# Reshaping an antibody against a Paenibacillus PilZ domain protein

The target was a PilZ domain-containing protein from Paenibacillus, and the binder was an antibody Fv with heavy (HC) and light (LC) chains.

Target sequence: MKDMQLLHNGKVYRGQVSYEGNDLMEVSCTDPSSFAGGESVIAFNYRTKAQMRVLRVSQSKLILVPADSELFHIQAAGSQIYDDMYRDEDKVFTSYKLNTYGTLIDDFKTMAVRFTNVSRLGFGFEVNDFSVKMNHVFDTMIMCDEATIHPKLIVRYAHIQEKTIRYGAEIHSISEKDLSKLRYYLVTQQFLAK

Starting Fv: VH: QVQLVQSGAEVKKPGASVKVSCKASGYNFLEYNIHWVRQAPGQRLEWMGDILPYNGDTGYNQKFKGRVTITRDTSASTAYMELSSLRSEDTAVYYCARQDYIRFDSWGQGTLVTVSS VL: DIVMTQSPLSLPVTPGEPASISCRSRQSLVNFNGYNLLAWYLQKPGQSPQLLIYKASKRASGVPDRFSGSGSGTDFTLKISRVEAEDVGVYYCFQSLERPFTFGGGTKLEIK

This is the structural model for those sequences.
């Protein structure tokens, strides 16, 4: 385990790196209550210095990501989404693979679907033989391990690959609580894949 | 190259129906929504509805619900719009357009439908 | 329905001079991702509409640099830096945020 110091609000905290990957770092510390999600931290030791943000605080650990992490680009409705410049044509967004199930809900109909990916644009999904309404806002339920999230999605794309169709839907709205659950789920999937 | 070619002009009496075709070429017809938009003389463009050719699912402007039927023939790569119970105020040019994401990037040449007694 | 209001209704312009067209929506056109789902179409005399601008400010492929779009939320502007004879026609703003999709009333650009 690697020593790490955290500069936060003019105070230095000591910790131990329990996991370090390309996209995130897990730091054990004795005073995690001094941090909150979204806050800026400078992580440093004898050799390195990096600007990070707190993704999640647990009872004894912090999950830190680079300050420019794509995980903070999955946004809730009504936030200051556009403080950053709008990036237009040919922008490739980081897409996180999913393999989870859920439902699209339209009036009294419920369609079982498999969600295949998520990005800052929205969700990709597959459904067998159900009518999917383009440009229509669906209520949804998406399983994220033991938790569920309920974004509203609007379908904007269809792409046909041989005998299947994959739909792309924008997030119409998602609560900040559910967005936090989604971010946490994506982080934990990265740990499990390693 | 994407092309949308519509059927020719029509003259109809009040109470009749009209069916306009829109033949697509140059792309995969099944995976892009086709929209129908009309323009009465001197008036603004007015959205009527859409269809996803893959599954035939449609959406309609409630202004026209009950009178407009949008269909397709996947083997002919052709979409159709049928407007029933025609009135004189339905005299307009009717366009089809292809949706790419959030924009109509290709339009048919338009079909004039004249409703007169 | 999202009401779209354009001004002016008619815009006579001397060739080489700038032109500016306004579009106002009754409600915000910003989606969750922060895109303004506002497009501009040009309908030249005797032709189908053609896409000029989407996402309020992005030029469609092949559209000359003299066309620019700006604005956010409910207020949007199309500018032509130097009007050319081929620019004559009717300009429409359009929203694709929610059904029914709606167009503005149009602005007829004419050469003096």
């Amino acid at each position: 385990m690697k020593d790490m110091q955290l500069l936060h609000n003019g105070k230095v905290y000591r910790g131990q790196v329990s996991y370090e990957g390309n996209d995130l770092m897990e730091v054990s510390c004795t005073d995690p209550s001094s941090f909150a999600g979204g806050e800026s931290v400078i992580a440093f030791n004898y050799r390195t210095k990096a600007q990070m943000r707190v993704l999640r605080v647990s009872q004894s650990k912090l999950i830190l990501v680079p300050a420019d992490s794509e995980l903070f680009h999955i946004q809730a409705a009504g936030s200051q989404i556009y403080d950053d410049m709008y990036r237009d044509e040919d922008k490739v967004f980081t897409s996180y693979k999913l393999n989870t199930y859920g439902t699209l809900i339209d009036d009294f109909k419920t369609m079982a679907v498999r969600f295949t990916n998520v990005s800052r644009l929205g969700f990709g999904f597959e459904v067998n033989d159900f009518s999917v309404k383009m440009n229509h806002v669906f209520d949804t339920m998406i399983m994220c391990d033991e938790a569920t999230i309920h974004p509203k999605l609007i379908v904007r794309y269809a792409h046909i690959q041989e005998k299947t169709i994959r739909y792309g839907a924008e997030i119409h709205s998602i609560s900040e609580k559910d967005l936090s659950k989604l971010r946490y789920y994506l982080v934990t999937q990265q740990f499990l894949a390693k | 190259q994407v092309q949308l070619v519509q059927s020719g002009a029509e003259v109809k009496k009040p109470g009749a129906s009209v069916k306009v075709s829109c033949k697509a070429s140059g792309y995969n017809f099944l995976e892009y929504n086709i929209h129908w938009v009309r323009q009465a003389p001197g008036q603004r463009l007015e959205w009527m509805g859409d269809i996803l050719p893959y599954n035939g699912d449609t959406g309609y402007n409630q202004k026209f619900k009950g009178r407009v039927t949008i269909t397709r023939d996947t083997s002919a790569s052709t979409a159709y719009m049928e407007l029933s119970s025609l009135r004189s105020e339905d005299t307009a040019v009717y366009y089809c357009a292809r949706q790419d994401y959030i924009r109509f990037d290709s339009w048919g040449q338009g079909t004039l439908v004249t409703v007169s007694s | 329905d999202i009401v779209m209001t354009q001004s002016p209704l008619s815009l006579p312009v001397t060739p080489g001079e700038p032109a500016s067209i306004s579009c106002r929506s009754r409600q915000s056109l910003v989606n969750f991702n922060g895109y303004n789902l506002l497009a501009w179409y040009l309908q030249k005399p005797g032709q189908s509409p053609q896409l000029l601008i989407y996402k309020a400010s992005k030029r469609a492929s092949g559209v000359p640099d003299r066309f620019s779009g700006s604005g956010s939320g409910t207020d949007f502007t199309l500018k032509i830096s130097r009007v050319e004879a081929e620019d004559v026609g009717v300009y429409y703003c359009f929203q694709s945020l929610e059904r029914p999709f709606t167009f503005g009333g149009g602005t007829k650009l004419e050469i003096k």

The site centered on a stretch of target strands, including Arg156 to Ile160 and Tyr167 to Ile171, and a neighboring loop carrying Val132, Lys133 and Met134. It mixed greasy side chains with charged ones and backbone groups available for hydrogen bonding.

All structures and binding outcomes here are computed predictions, not measurements. Numbering runs sequentially along each chain. Binder residues are marked HC or LC, and unmarked residues belong to the target. Each variant was built on the current lead and compared with it.

## HC L52F

HC L52F gave a predicted gain and became the current lead. In CDR-H2, the leucine had rested against Met134 and Tyr167. Phenylalanine kept both and also reached Ala158, so the broader ring probably covered this hydrophobic patch more fully. Elsewhere, LC Arg99 lost its contact with Asn135.

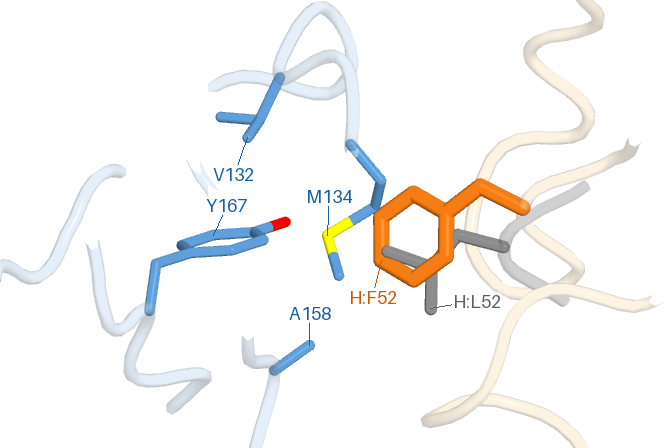
HC L52F beside target Met134, Ala158 and Tyr167, with the old side chain gray, the new one orange and target residues blue. In every panel, a dashed line is a polar contact in that particular model; only those that persist from model to model count as bonds in the text.

## HC Y32H/D100Y and LC N33E

Combining HC Y32H/D100Y with LC N33E brought a large predicted loss. HC Tyr32 had leaned on Arg87, HC Asp100 had grazed it, and LC Asn33 had shared a backbone hydrogen bond with Gly78. The variant could not be placed reliably on the target, leaving no way to single out a substitution.

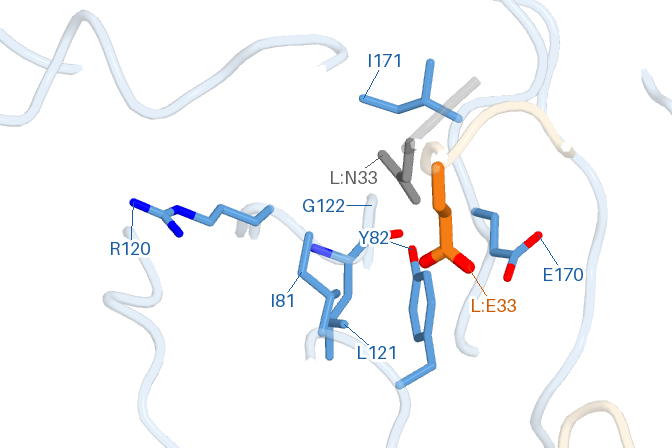
LC N33E, overlaid on the earlier design's pose, near target Arg120, Leu121 and Glu170.

## LC F32M

With LC F32M alone, the antibody was far less likely to bind, by the model. The CDR-L1 phenylalanine had touched Ala76 and the run from Ile171 to Ile174. Methionine retained Ala76, His172 and Ser173 but lost both isoleucines. A slim, flexible side chain seemed a poor replacement for a flat ring here, even though both are hydrophobic.

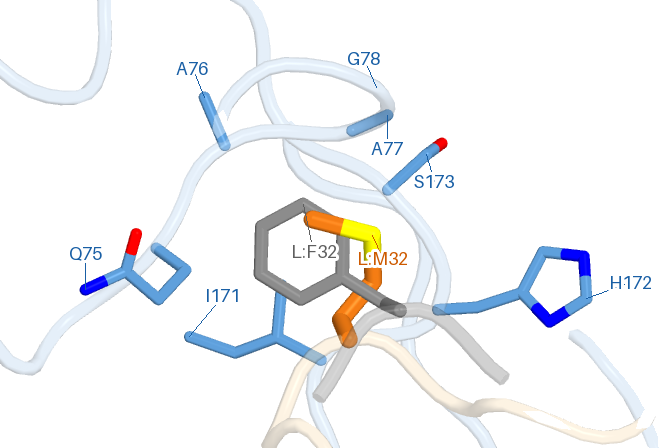
LC F32M with target Ala76, Ile171, His172 and Ser173.

## HC N33P/Y101G and LC N31L

HC N33P/Y101G with LC N31L produced a steep predicted loss, and no dependable pose emerged. HC Asn33 had contacted Met134, while LC Asn31 had only brushed Glu170. HC Tyr101, in CDR-H3, had lain against Arg156 and Tyr157 and hydrogen bonded to Glu170. Glycine can supply neither ring nor hydroxyl, making it a plausible cause, although proline could also have distorted CDR-H1.

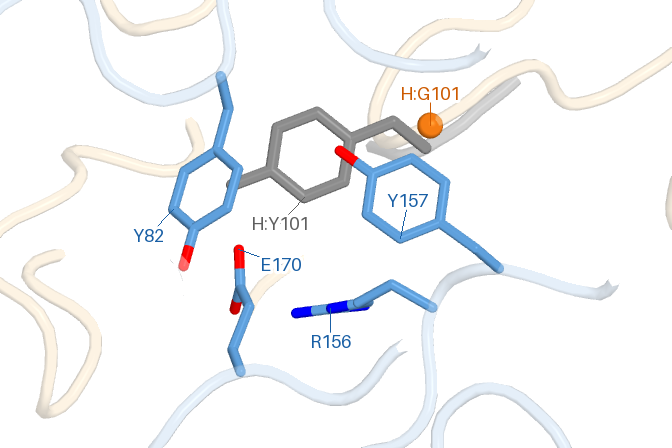
HC Y101G, overlaid on the earlier design's pose, with target Arg156, Tyr157 and Glu170.

## HC D57N and LC V30L/Y35D

The variant carrying HC D57N and LC V30L/Y35D was much less likely to bind, by the model. LC Tyr35 had nestled against Ser79 and Gln80, hydrogen bonding to their backbone, whereas the shorter aspartate found no stable partner. The antibody shifted, HC residue 57 traded Lys133 for Phe130, and HC Glu31 left Ala158. LC residue 30 made no lasting contact either way. Losing the tyrosine may have unseated CDR-L1.

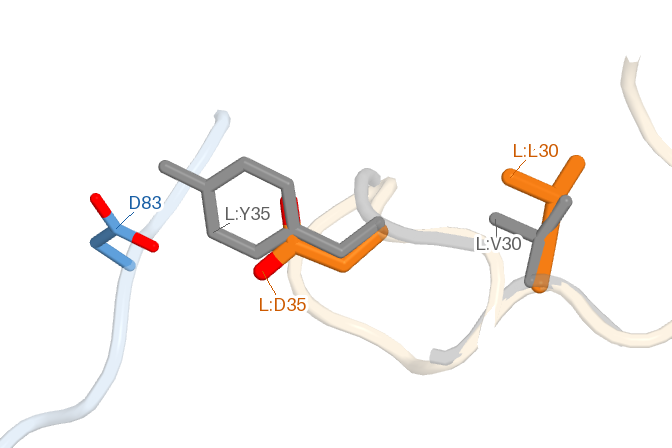
LC Y35D and V30L near target Asp83, with the old binder overlaid on the new pose.

## HC Y32F/R103F and LC F101I

A large predicted loss followed HC Y32F/R103F with LC F101I. HC residue 32 lost Arg87, LC residue 101 lost Asn135, and HC residue 103 had no consistent contact before or after. The pose moved, breaking the hydrogen bonds from HC Glu31 to His159, HC Asp50 to Asn135, and LC Arg99 to the Met134 backbone. Such scattered damage suggested a change in how the loops sat together.

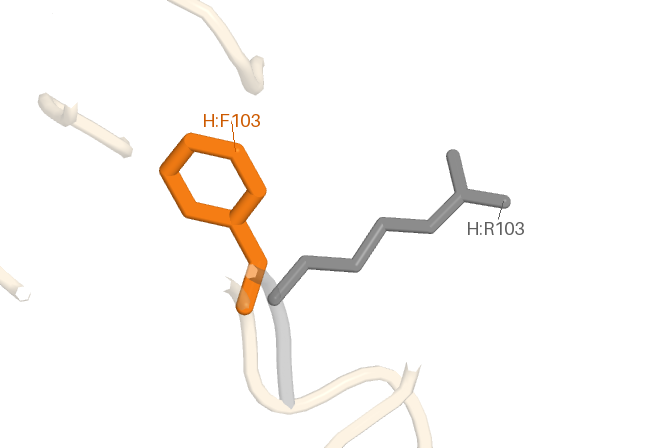
HC R103F, with the old binder overlaid on the new pose and no target residue close enough to draw.

## HC N33T/D57N and LC P100H

HC N33T/D57N with LC P100H yielded a predicted gain and took over as the current lead. HC Asp57 had rested on Lys133, but asparagine hydrogen bonded to the backbone of Phe130 and Val132. Its amide can donate to backbone carbonyls, which a charged aspartate cannot. HC Thr33 only skimmed Met134 and Asn135, and LC residue 100 remained without a steady partner.

Elsewhere, HC Phe52 reached Ile165, and hydrogen bonds formed from LC Tyr35 to Arg120 and from the LC Leu97 backbone to Arg156. HC Glu31 lost Ala158, and HC Asp50 lost Asn135. Since D57N had also appeared in a losing variant, the credit belonged to the combination.

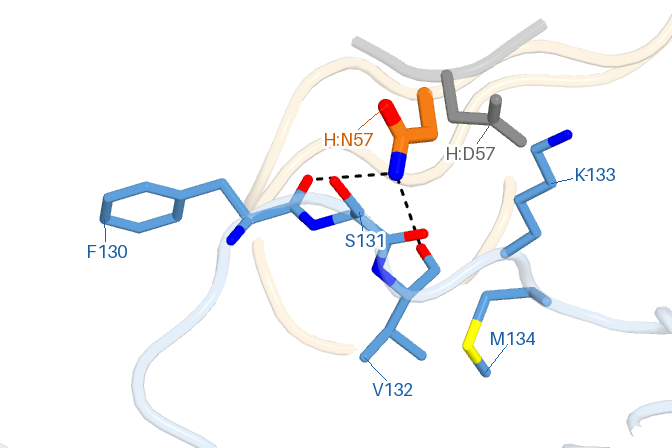
HC D57N beside the target segment from Phe130 to Met134.

## HC T33V/N55L and LC K55F

HC T33V/N55L plus LC K55F left the antibody far less likely to bind, by the model. HC Asn55 had hydrogen bonded to the backbone of Phe130 and Val132, and LC Lys55 had formed a salt bridge with Asp88. Their nonpolar replacements could do neither, which probably explains the displaced pose. HC Leu55 landed on the target's Tyr101 and Gly102, LC Phe55 met Phe130, and HC Val33 drifted clear. The contacts with His159 from HC Glu31 and with Ile165 from HC Phe52 also disappeared.

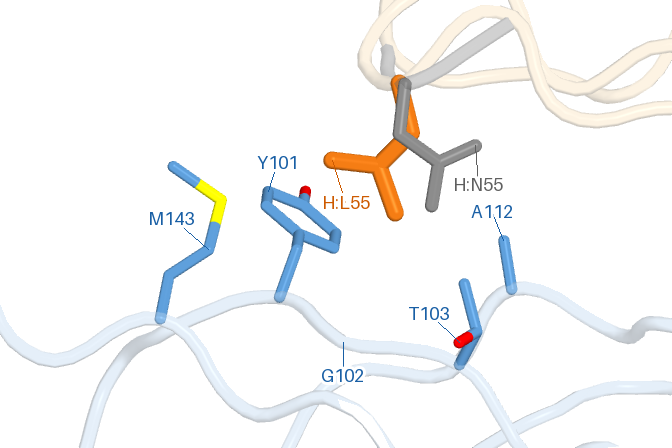
HC N55L near target Tyr101 and Gly102, with the old binder overlaid on the new pose.

## HC D100K/F104L and LC L97W

For HC D100K/F104L with LC L97W, the result was a predicted gain, and all three substitutions entered the current lead. In CDR-L3, tryptophan preserved the backbone hydrogen bond to Arg156 and added contact with His172. HC Asp100 had grazed Arg87, whereas lysine lay against Glu89, plausibly suiting that acidic loop. HC residue 104 made no regular target contact in either form.

LC Arg99 gained packing and a backbone hydrogen bond at Asn135. HC Asn57 exchanged its hydrogen bonds for contact with Lys133, and LC Tyr35 lost its bond to Arg120. No substitution was tested alone, so their shares of the gain remained unknown.

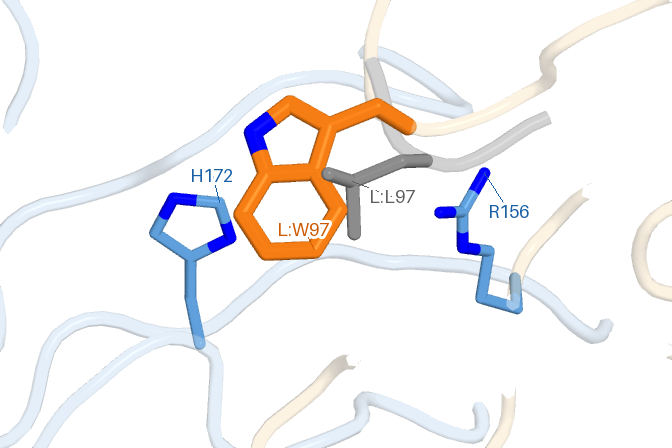
LC L97W with target Arg156 and His172.

## HC N57Q/Y101R/I102K

HC N57Q/Y101R/I102K caused a large predicted loss, with no trustworthy placement on the target. HC Asn57 had touched Lys133. HC Tyr101 and HC Ile102 had both pressed against Arg156, with the tyrosine also bonding to Glu170. Placing two positive charges beside that arginine may have repelled it while removing useful packing.

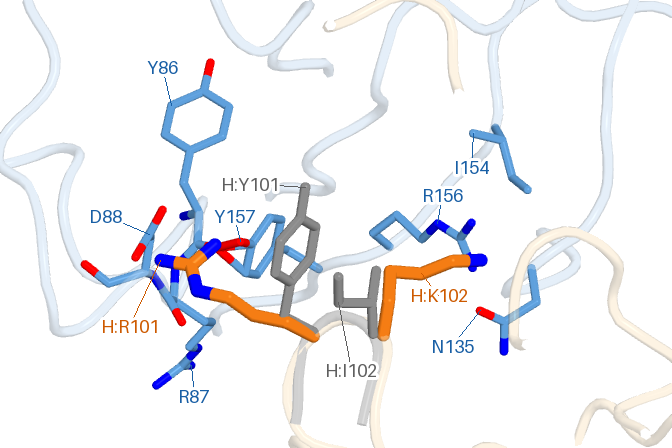
HC Y101R and I102K, overlaid on the earlier design's pose, near target Ile154, Arg156 and Tyr157.

## HC Y54I/K100L and LC R99I

The model judged HC Y54I/K100L with LC R99I less likely to bind. HC Ile54 kept Ile160 and Ile165 but missed Phe130, which the tyrosine had reached. HC Leu100 hardly met Glu89, and LC Ile99 stayed against Asn135 without the backbone hydrogen bond. HC Phe52 also lost Ile165. HC Asn57 left Lys133 and recovered its bonds to the target backbone, and LC Phe32 picked up Ile74, but these additions evidently did not compensate.

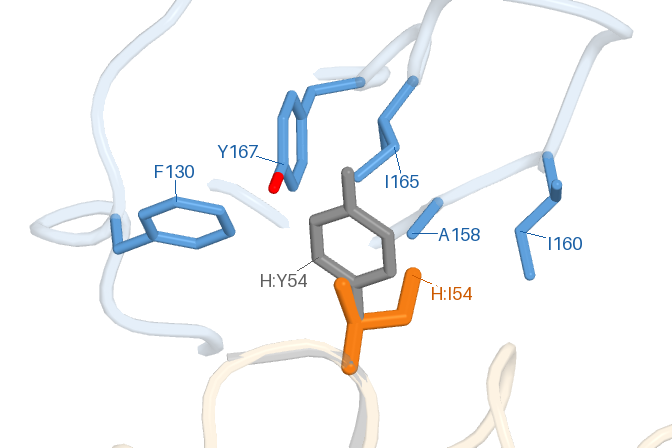
HC Y54I with target Phe130, Ile160 and Ile165.

## LC Y54N

LC Y54N left predicted binding essentially unchanged and was not kept. Neither tyrosine nor asparagine at this framework position engaged the target consistently, so there was probably little to lose.

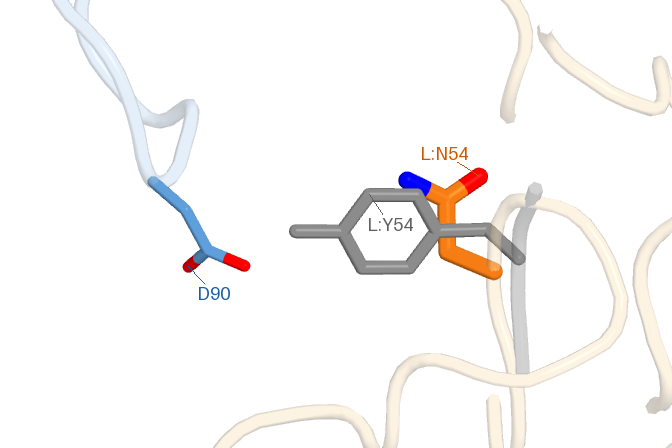
LC Y54N near target Asp90.

## LC F32D

LC F32D registered a predicted loss. Phenylalanine had covered Ile171, Ile174 and Leu179. Aspartate instead touched Ser173 and hydrogen bonded to the Ile174 backbone, while its own backbone bonded to that of His172. LC Asn33 gained a bond to the Ile171 backbone, and LC Trp97 lost its bond to Arg156. The new polar contacts apparently could not replace burial of a hydrophobic patch.

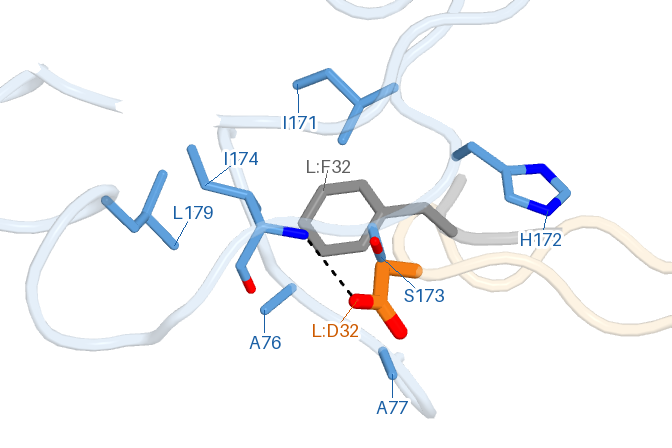
LC F32D among target Ile171, His172, Ser173, Ile174 and Leu179.

## HC Y54W/N57H and LC F32M

Together, HC Y54W/N57H and LC F32M made binding less likely, by the model. HC Trp54, like isoleucine before it, held Ile160 and Ile165 but not Phe130. HC His57 preserved the Lys133 contact. LC Met32 touched Gln75 and Ile171 but gave up Ile174 and Leu179. Its earlier loss as a single substitution made it a likely contributor.

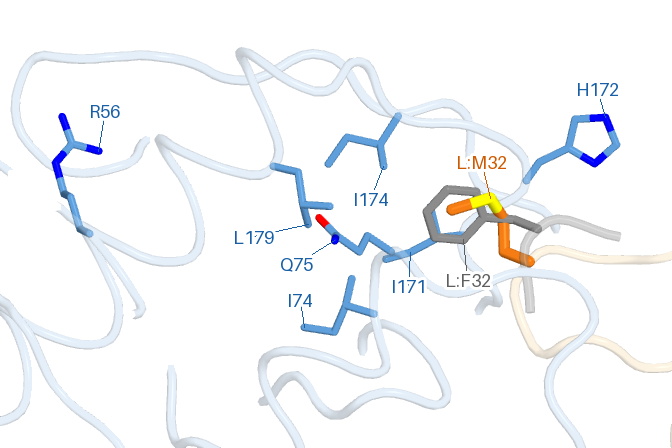
LC F32M with target Gln75, Ile171, Ile174 and Leu179.

## HC T33S

Predicted binding held about level with HC T33S, and the current lead kept threonine. Both side chains just brushed Met134, suggesting that the threonine's methyl group added little.

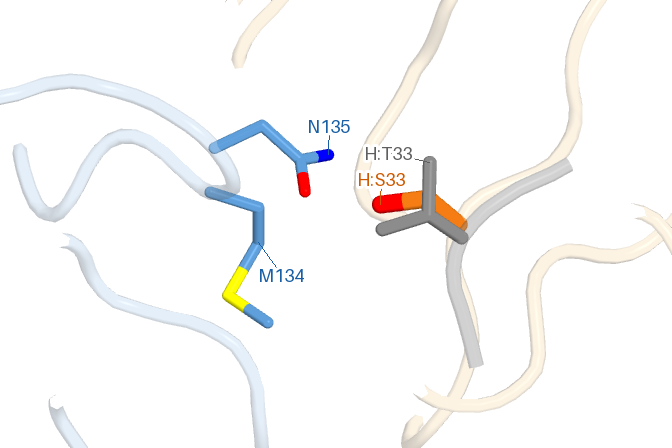
HC T33S beside target Met134 and Asn135.

## HC Y32F

HC Y32F made no appreciable predicted difference and was not carried forward. In this background, neither ring held a contact with the target, so the hydroxyl appeared dispensable. That pointed toward HC R103F or LC F101I in the earlier loss, though HC Tyr32 had still touched Arg87 then.

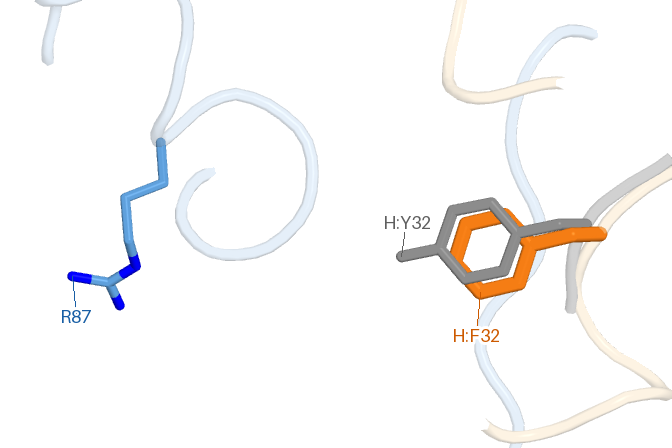
HC Y32F near target Arg87.

## The overall best design

The best design carried HC N33T/L52F/D57N/D100K/F104L and LC L97W/P100H. It showed a large predicted gain over the starting antibody, with a confidently modeled interface.

Final Fv: VH: QVQLVQSGAEVKKPGASVKVSCKASGYNFLEYTIHWVRQAPGQRLEWMGDIFPYNGNTGYNQKFKGRVTITRDTSASTAYMELSSLRSEDTAVYYCARQKYIRLDSWGQGTLVTVSS VL: DIVMTQSPLSLPVTPGEPASISCRSRQSLVNFNGYNLLAWYLQKPGQSPQLLIYKASKRASGVPDRFSGSGSGTDFTLKISRVEAEDVGVYYCFQSWERHFTFGGGTKLEIK

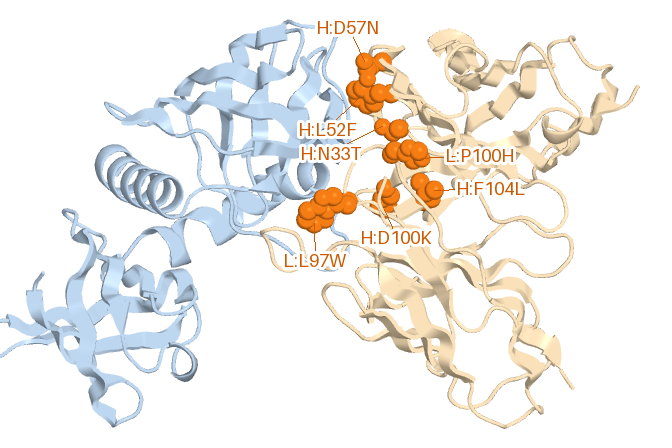
The final complex, with the target pale blue, the binder pale orange and side chains that differ from the start as orange spheres.

## What this target wants

The predictions favored aromatic rings on two hydrophobic patches: HC Phe52 over Met134, Ala158, Ile165 and Tyr167, and LC Phe32 over Ile171, Ile174 and Leu179. Both preferences were supported by single substitutions. Combined variants suggested keeping HC Tyr54 against Phe130, Ile160 and Ile165, HC Tyr101 and HC Ile102 at Arg156, and LC Trp97 beside His172.

Polar partners surrounded these contacts in the best model. HC Asn55 bonded to the Phe130 and Val132 backbone, HC Glu31 to His159, HC Tyr101 to Glu170, and HC Gln99 and the LC Arg99 backbone to Asn135. LC Asn33 and LC Tyr35 rested on Leu121. The acidic loop appeared to suit positive charge, with salt bridges from LC Lys55 to Asp88, HC Arg103 to Glu89 and LC Lys58 to Asp90, and with HC Lys100 also against Glu89.

The predictions disfavored methionine or aspartate at LC position 32. Less directly, they argued against positive charge facing Arg156, removing the ring at HC position 101 or LC position 35, and nonpolar replacements for HC Asn55 or LC Lys55. HC positions 32 and 33 tolerated conservative changes, and LC position 54 accepted a much smaller side chain, none with a predicted benefit.